# Mutating a helical minibinder against a Talaromyces HNH protein

The target was an HNH nuclease domain-containing protein from the fungus Talaromyces.

Target sequence: MELATRLLELANPLHAAGSVIGSKLLSPVKFEPGGLYILLSDIGDTVQFHWGLYLATTAHAGHIFHLIHGPQTGYRWMYQAKKTRENAIPYSVNLLFGLKIDVIQDCLHVPLANRLAQIHESETLSSLPVEKINCQMWIREALYALDEEGYIKLGGNMDDLETDAWMAAAQNKLCKRRTVINSIHSI

Starting binder, 64 residues: MRRARRELREMLRELARFAQKILKRFKRNGGDPGSPDVEQFIQFLFQLVKEKIKELREQLEQEQ

Predicted structure:
């Protein structure tokens, strides 16, 4: 995909095949049950965001899987898997961008959660400095693992996926909006 | 002032990391470095820097 075409798609709230529900920060965004999403959330920085995986179990609730870092973790990157409260993610004022990666059959939700729990210890114990191990690197490992084991099908280049999501989140922050793309981002 | 300079430097480093990957992708797809597509991307990067500078200026004004 050419860069200019991609930028136009990300700037247009109705871009791409399928539905994009662009909304102001006060409006809820909708997720599709069974969808596995990458979420980028505002952390008060222009170009850095929080990255997480979200498995929607209903339009309004699901499970988030991510690394967290802050005072509550002693400033270490720690894995968190958490069932979200009803409407917490759809109404989150910090959410900038969501991208559906695939649809996960109900019977695979628990196995998927169990698999993701095994990744965080590898990254925590890696040779990388703790402040350089981050939520985005965890997402990269998670998606590769899920793809390798057949939970999802990644069709494209991981760097392209990451830069597309980053550009969408950065543009959304500049425009004070948030969007979710429900067309599957696979090739 | 020192904090603002450090924050801008860190922001530029992160921009460079993503920009390098995006420009490699453009080159991989046969794009011309002087094309309108690259120019549009460069303008997007400038917009991000301008917004950061605006935020830093506003923070300094509120601390008066």
């Amino acid at each position: 995909m050419e860069l200019a075409t991609r930028l136009l798609e990300l700037a247009n709230p109705l871009h791409a095949a399928g539905s994009v529900i662009g909304s102001k920060l006060l409006s809820p965004v909708k997720f599709e049950p069974g969808g596995l999403y990458i979420l980028l959330s505002d952390i008060g920085d222009t170009v850095q965001f929080h990255w997480g995986l979200y498995l929607a179990t209903t339009a309004h609730a699901g499970h988030i899987f991510h690394l967290i870092h802050g005072p509550q973790t002693g400033y270490r990157w720690m894995y968190q898997a958490k069932k979200t409260r009803e409407n917490a993610i759809p109404y989150s004022v910090n959410l900038l961008f969501g991208l559906k990666i695939d649809v996960i059959q109900d019977c695979l939700h628990v196995p998927l959660a169990n698999r993701l729990a095994q990744i965080h210890e590898s990254e925590t114990l890696s040779s990388l400095p703790v402040e350089k191990i981050n939520c985005q690197m965890w997402i990269r490992e998670a998606l590769y693992a899920l793809d390798e084991e057949g939970y999802i099908k990644l069709g494209g280049n991981m760097d392209d996926l990451e830069t597309d999501a980053w550009m969408a989140a950065a543009q959304n922050k500049l425009c004070k909006r948030r969007t979710v793309i429900n067309s599957i981002h696979s090739i | 002032m020192r904090r603002a300079r450090r924050e801008l430097r860190e922001m530029l480093r992160e921009l460079a990391r993503f920009a390098q990957k995006i420009l490699k992708r453009f080159k991989r797809n046969g794009g011309d470095p002087g094309s309108p597509d690259v120019e549009q991307f460069i303008q997007f990067l400038f917009q991000l820097v301008k917004e950061k500078i605006k935020e830093l200026r506003e923070q300094l004004e509120q601390e008066q």

The target's site combined a hydrophobic helical surface (L3, L7, W166, M167, A170, L174), an acidic patch (D159, D160, E162, D164) and a loop running from G44 to Q48. The binder lay across it with two helices. All structures and binding outcomes here were computed, not measured. Each mutant was made from the running best and compared with it, beginning with the starting binder.

## 1. K21E and R25Y

The K21E/R25Y mutant seemed, in the prediction, to bind far less strongly than the starting binder. Both positions lay in the binder's first helix, where K21 had formed salt bridges with target D159 and E162, and R25 with D160 and D164. The mutant could not be placed reliably. Removing positive charge and adding a carboxylate beside the acidic patch was a likely cause, though the mutations' effects could not be separated. Neither was kept.

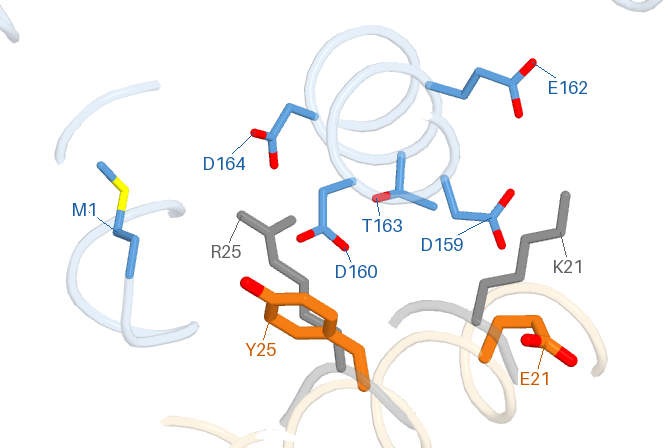
K21E and R25Y overlaid on the earlier pose near target D159, D160, E162 and D164, with old side chains gray, new ones orange and target residues blue. In every panel, a dashed line is a polar contact in that particular model; a bond that most other predictions lack is treated as absent in the text.

## 2. E51D

The E51D mutant was predicted to bind far worse and was dropped. E51, in the binder's second helix, had rested against target L174, and with aspartate no dependable pose emerged. The charge was unchanged, so the shorter reach may have mattered, but that contact hardly explained so large a loss.

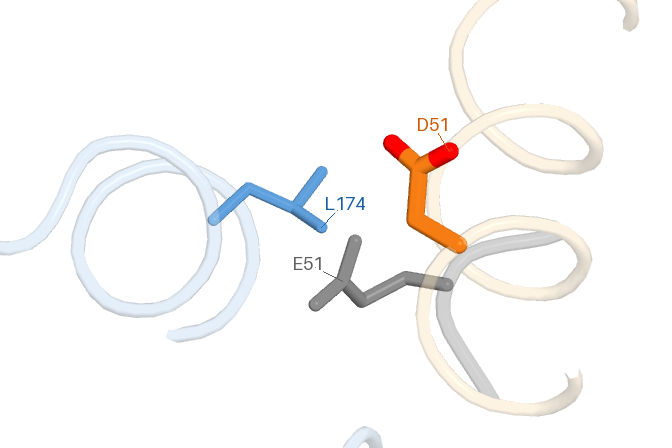
E51D overlaid on the earlier pose beside target L174.

## 3. E14L and R25A

E14L with R25A gave a large predicted impairment. Binder E14 had packed against target V47 and Q48, while R25 had paired with the acidic patch. The mutant had no well-defined placement and was discarded. Alanine could not replace arginine's salt bridges, a plausible cause, although E14L may also have contributed.

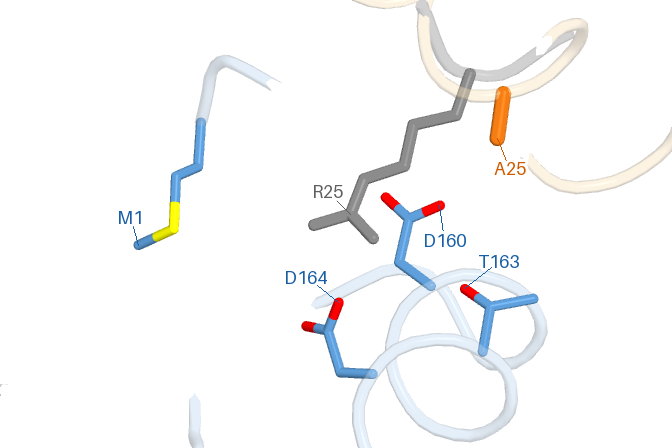
R25A overlaid on the earlier pose near target D160, T163 and D164.

## 4. R17Y

The predicted change in binding for R17Y was a large increase. In the first helix, R17 had hydrogen-bonded to target Q136; tyrosine instead packed against target E162 and hydrogen-bonded to it. Binder F18 also gained contact with E162, and binder F44 with target A170. A ring carrying a hydroxyl may have suited this polar edge and helped seat the nearby aromatics. This mutant became the running best.

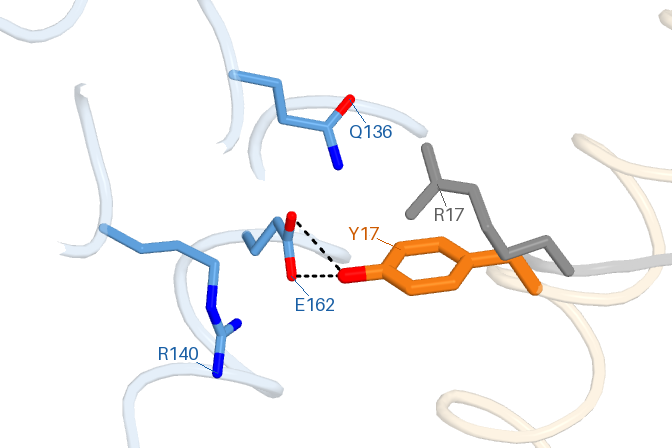
R17Y with target Q136, R140 and E162.

## 5. E14T and D37V

As modelled, the E14T/D37V mutant appeared to bind more strongly than the running best. Binder T14 kept the contacts with target V47 and Q48. In the second helix, D37 had lacked a steady partner, whereas valine reached target A4 and L7. The new hydrophobic contact offered a reasonable explanation, but neither mutation was tried alone. Both were carried forward.

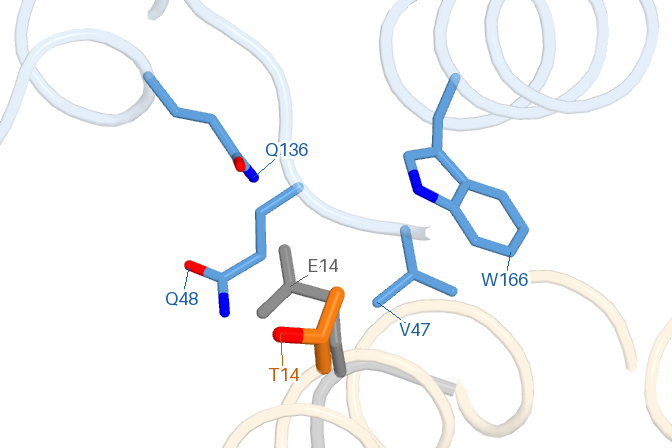
E14T with target V47, Q48, Q136 and W166.

## 6. R25F and F44Q

The R25F/F44Q mutant was computed to bind far worse. Binder R25 had held target D160 and D164, and F44, in the second helix, had covered target W166, A170, Q171 and L174. No trustworthy pose remained. A nonpolar ring facing acids and a polar amide facing a mostly hydrophobic surface could each have been responsible, and the pair was dropped.

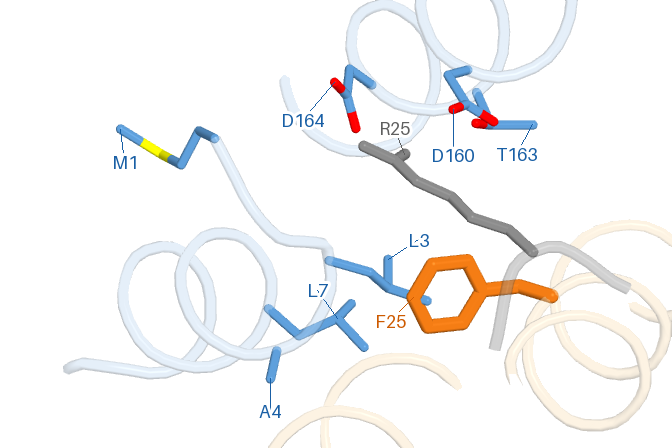
R25F overlaid on the earlier pose near target L3, D160, T163 and D164.

## 7. M11H

M11H was a predicted improvement. In the first helix, M11 had touched only target V47. Histidine kept that contact, packed against D45 and hydrogen-bonded to T46, suggesting that a polar ring suited this target loop. The backbone of binder L48 also gained a hydrogen bond to T46, although binder Q47 and K52 lost their contacts with target L174 and T46, respectively. M11H joined the running best.

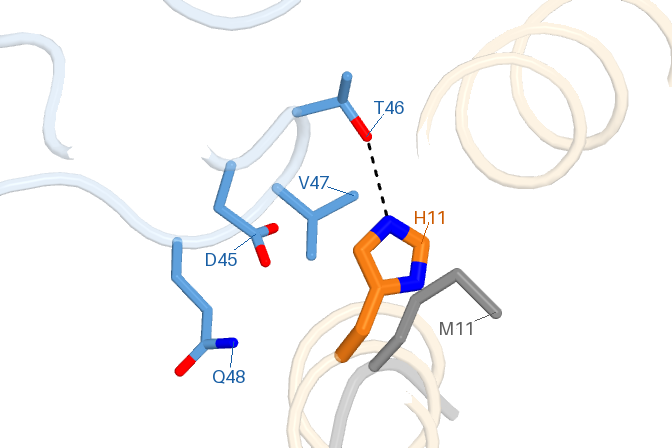
M11H with target D45, T46, V47 and Q48.

## 8. K21L

For K21L, the computed change in binding was essentially none. Leucine preserved the binder's packing against target D159 and T163. It gave up the salt bridge to D159 but also removed a positive charge near target R140, and these effects may have cancelled. The running best kept K21.

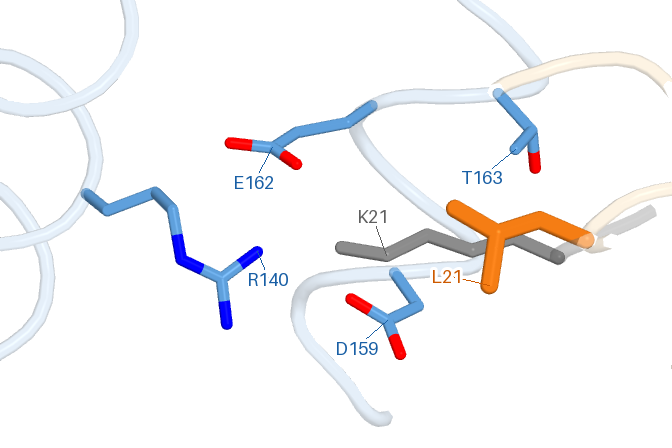
K21L with target R140, D159, E162 and T163.

## 9. R25Q

The prediction suggested that the R25Q mutant bound less strongly than the running best. Glutamine still hydrogen-bonded to target D160 and T163, but lost arginine's salt bridges to D160 and D164 and its contact with L3. This single mutation implied that neutral hydrogen bonding could not replace arginine's charge and reach. R25 stayed.

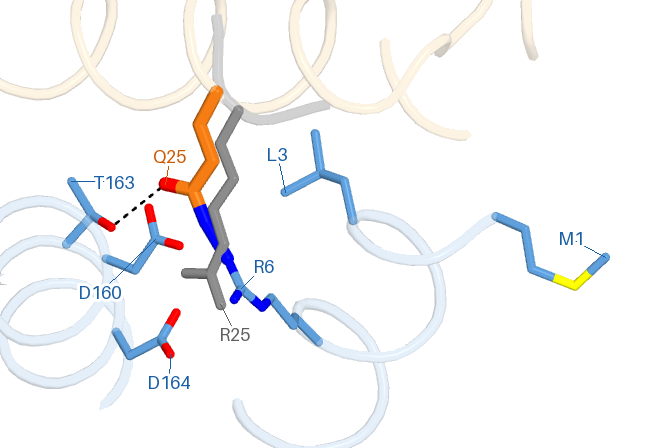
R25Q with target L3, D160, T163 and D164.

## 10. F18Y and F44Y

The F18Y/F44Y mutant was expected to bind worse and was not kept. At binder position 18, tyrosine retained target W166 but lost Q136. At position 44 it kept target L174 and reached L10, but left M167, A170 and Q171. The hydrogen bonds from binder H11 and L48 to target T46 also disappeared. The added hydroxyls may have fitted poorly and shifted the binder, though either mutation could have dominated.

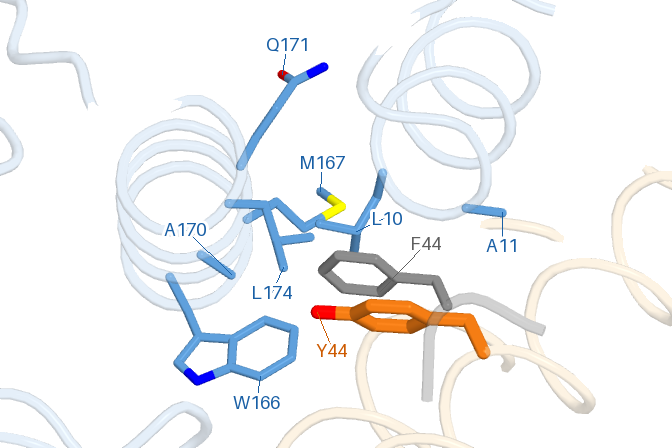
F44Y with target L10, M167, A170, Q171 and L174.

## 11. Q20G and K21L

Q20G with K21L was a predicted wash. Position 20 in the binder's first helix made no lasting target contact as either glutamine or glycine, and L21 again lay against target D159 and T163. Glycine tends to destabilize helices, but no clear cost appeared here. Neither mutation was adopted.

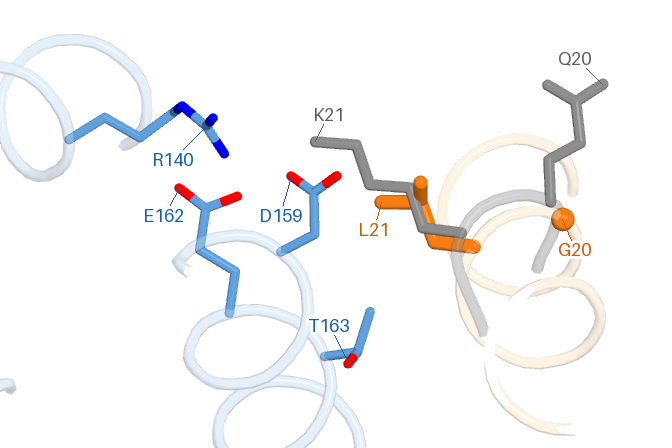
Q20G and K21L with target R140, D159, E162 and T163.

## 12. L48M

The modelled change in binding for L48M was a large decrease. From the second helix, L48 had bridged the target's loop (T46, V47) and helix (W166, A170, L174). Methionine retained only the loop packing, while binder F44 lost target Q171 and binder E51 lost L174. Leucine's branched shape probably filled this junction better than a flexible, unbranched chain, despite their similar hydrophobicity. L48 was retained.

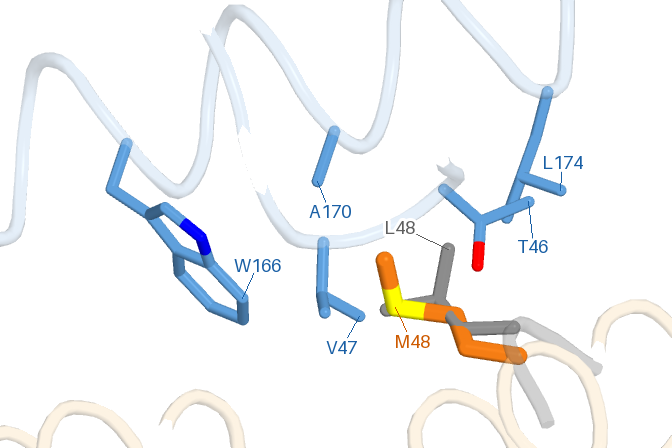
L48M with target T46, V47, W166, A170 and L174.

## 13. F26W

The F26W mutant seemed, by computation, to bind less strongly than the running best. F26, in the first helix, had rested on target L3. Tryptophan met A4 and L7 instead, and binder F41 lost its own contact with L7. The larger ring may have displaced a useful neighbour. It was not carried forward.

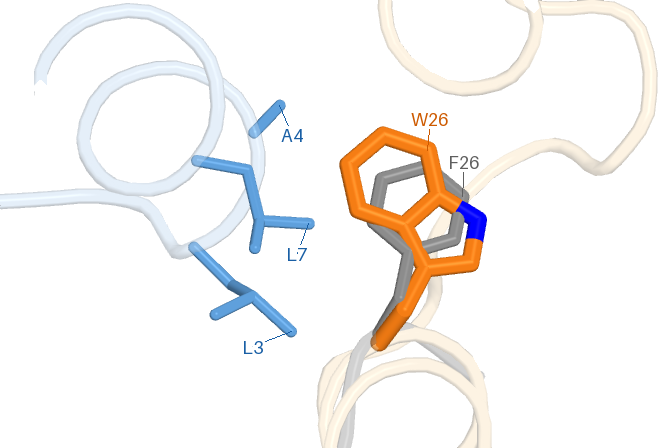
F26W with target L3, A4 and L7.

## 14. K24R

The K24R mutant was predicted to bind about as well as the running best. Neither side chain at this first-helix position engaged the target steadily, and the charge was conserved, which fitted the outcome. New contacts from binder F26 to target L10 and binder Q40 to target L3 brought no evident benefit, and K24 stayed.

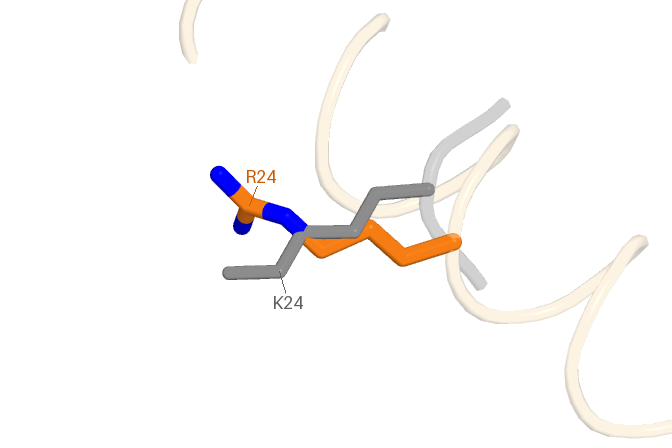
K24R, with no target residue close enough to be drawn.

## 15. V37A and K52E

V37A with K52E was a large computed impairment. In the second helix, V37 had packed against target L7 and L8, whereas alanine only grazed L7. Binder K52 had formed a salt bridge with target D45, whereas glutamate merely brushed T46. Binder H11 also switched its hydrogen bond from T46 to D45. Lost hydrophobic packing, charge reversal beside the loop, or both could have explained the result. The pair was discarded.

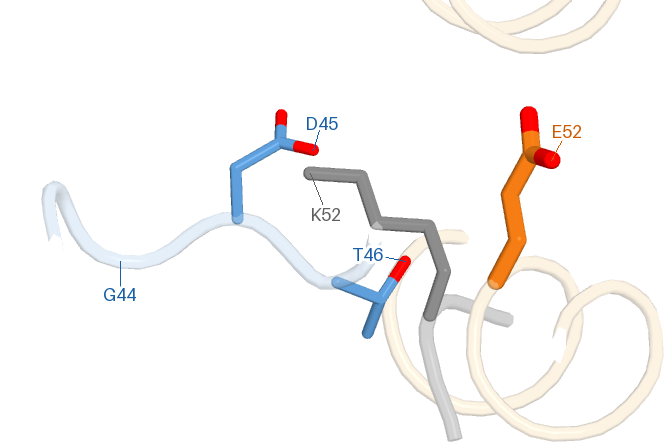
K52E with target G44, D45 and T46.

## 16. K21W and E55N

The predicted change in binding for K21W with E55N was a large decrease. Binder K21 had contacted target D159 and T163, while E55, in the second helix, had only skimmed target G44, T46 and K173. The mutant's placement was too uncertain to assign contacts. Since leucine had been tolerated at position 21, losing the lysine's charge was an unlikely explanation by itself; tryptophan's bulk or an effect of E55N remained possible. Neither was kept.

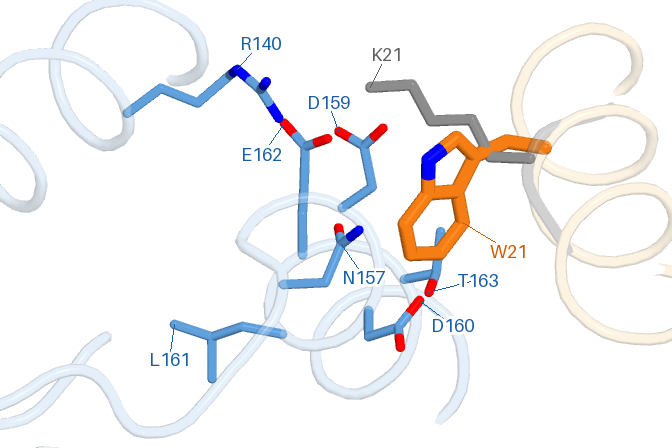
K21W overlaid on the earlier pose near target R140, N157, D159, E162 and T163.

## The resulting design and the target's preferences

The overall best design carried M11H, E14T, R17Y and D37V. It was predicted to bind far better than the starting binder, with a confidently modelled interface.

Final sequence: MRRARRELREHLRTLAYFAQKILKRFKRNGGDPGSPVVEQFIQFLFQLVKEKIKELREQLEQEQ

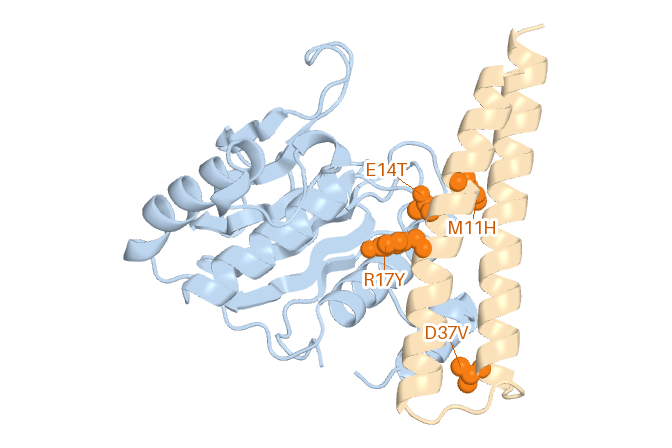
The final complex, with the target pale blue, the binder pale orange and the side chains that differ from the start as orange spheres.

The predictions favored a hydrophobic centre, with binder L15, F18, I22, F44 and L48 covering the surface around target W166, M167, A170 and L174. Shape appeared to matter: leucine was preferred to methionine at 48, and phenylalanines at 18 and 44 to a pair of tyrosines. Binder F26, V37 and F41 extended this surface toward target L3, L7 and L8.

Around that centre, the predictions favored arginine at binder position 25 facing target D160 and D164, and histidine at 11 hydrogen-bonding to the target loop, with binder T14 and K52 alongside. Tyrosine at 17 gave the largest predicted gain, although it had no steady contact in the final model, leaving its role uncertain. Binder positions 20, 21 and 24 tolerated glycine, leucine and arginine, respectively.

The predictions argued against neutralizing binder R25, enlarging F26, replacing L48 with methionine or shortening E51. On the weaker evidence of paired mutations, they also cautioned against a polar residue at 44, a smaller one at 37, an acid at 21 or 52, and tryptophan at 21.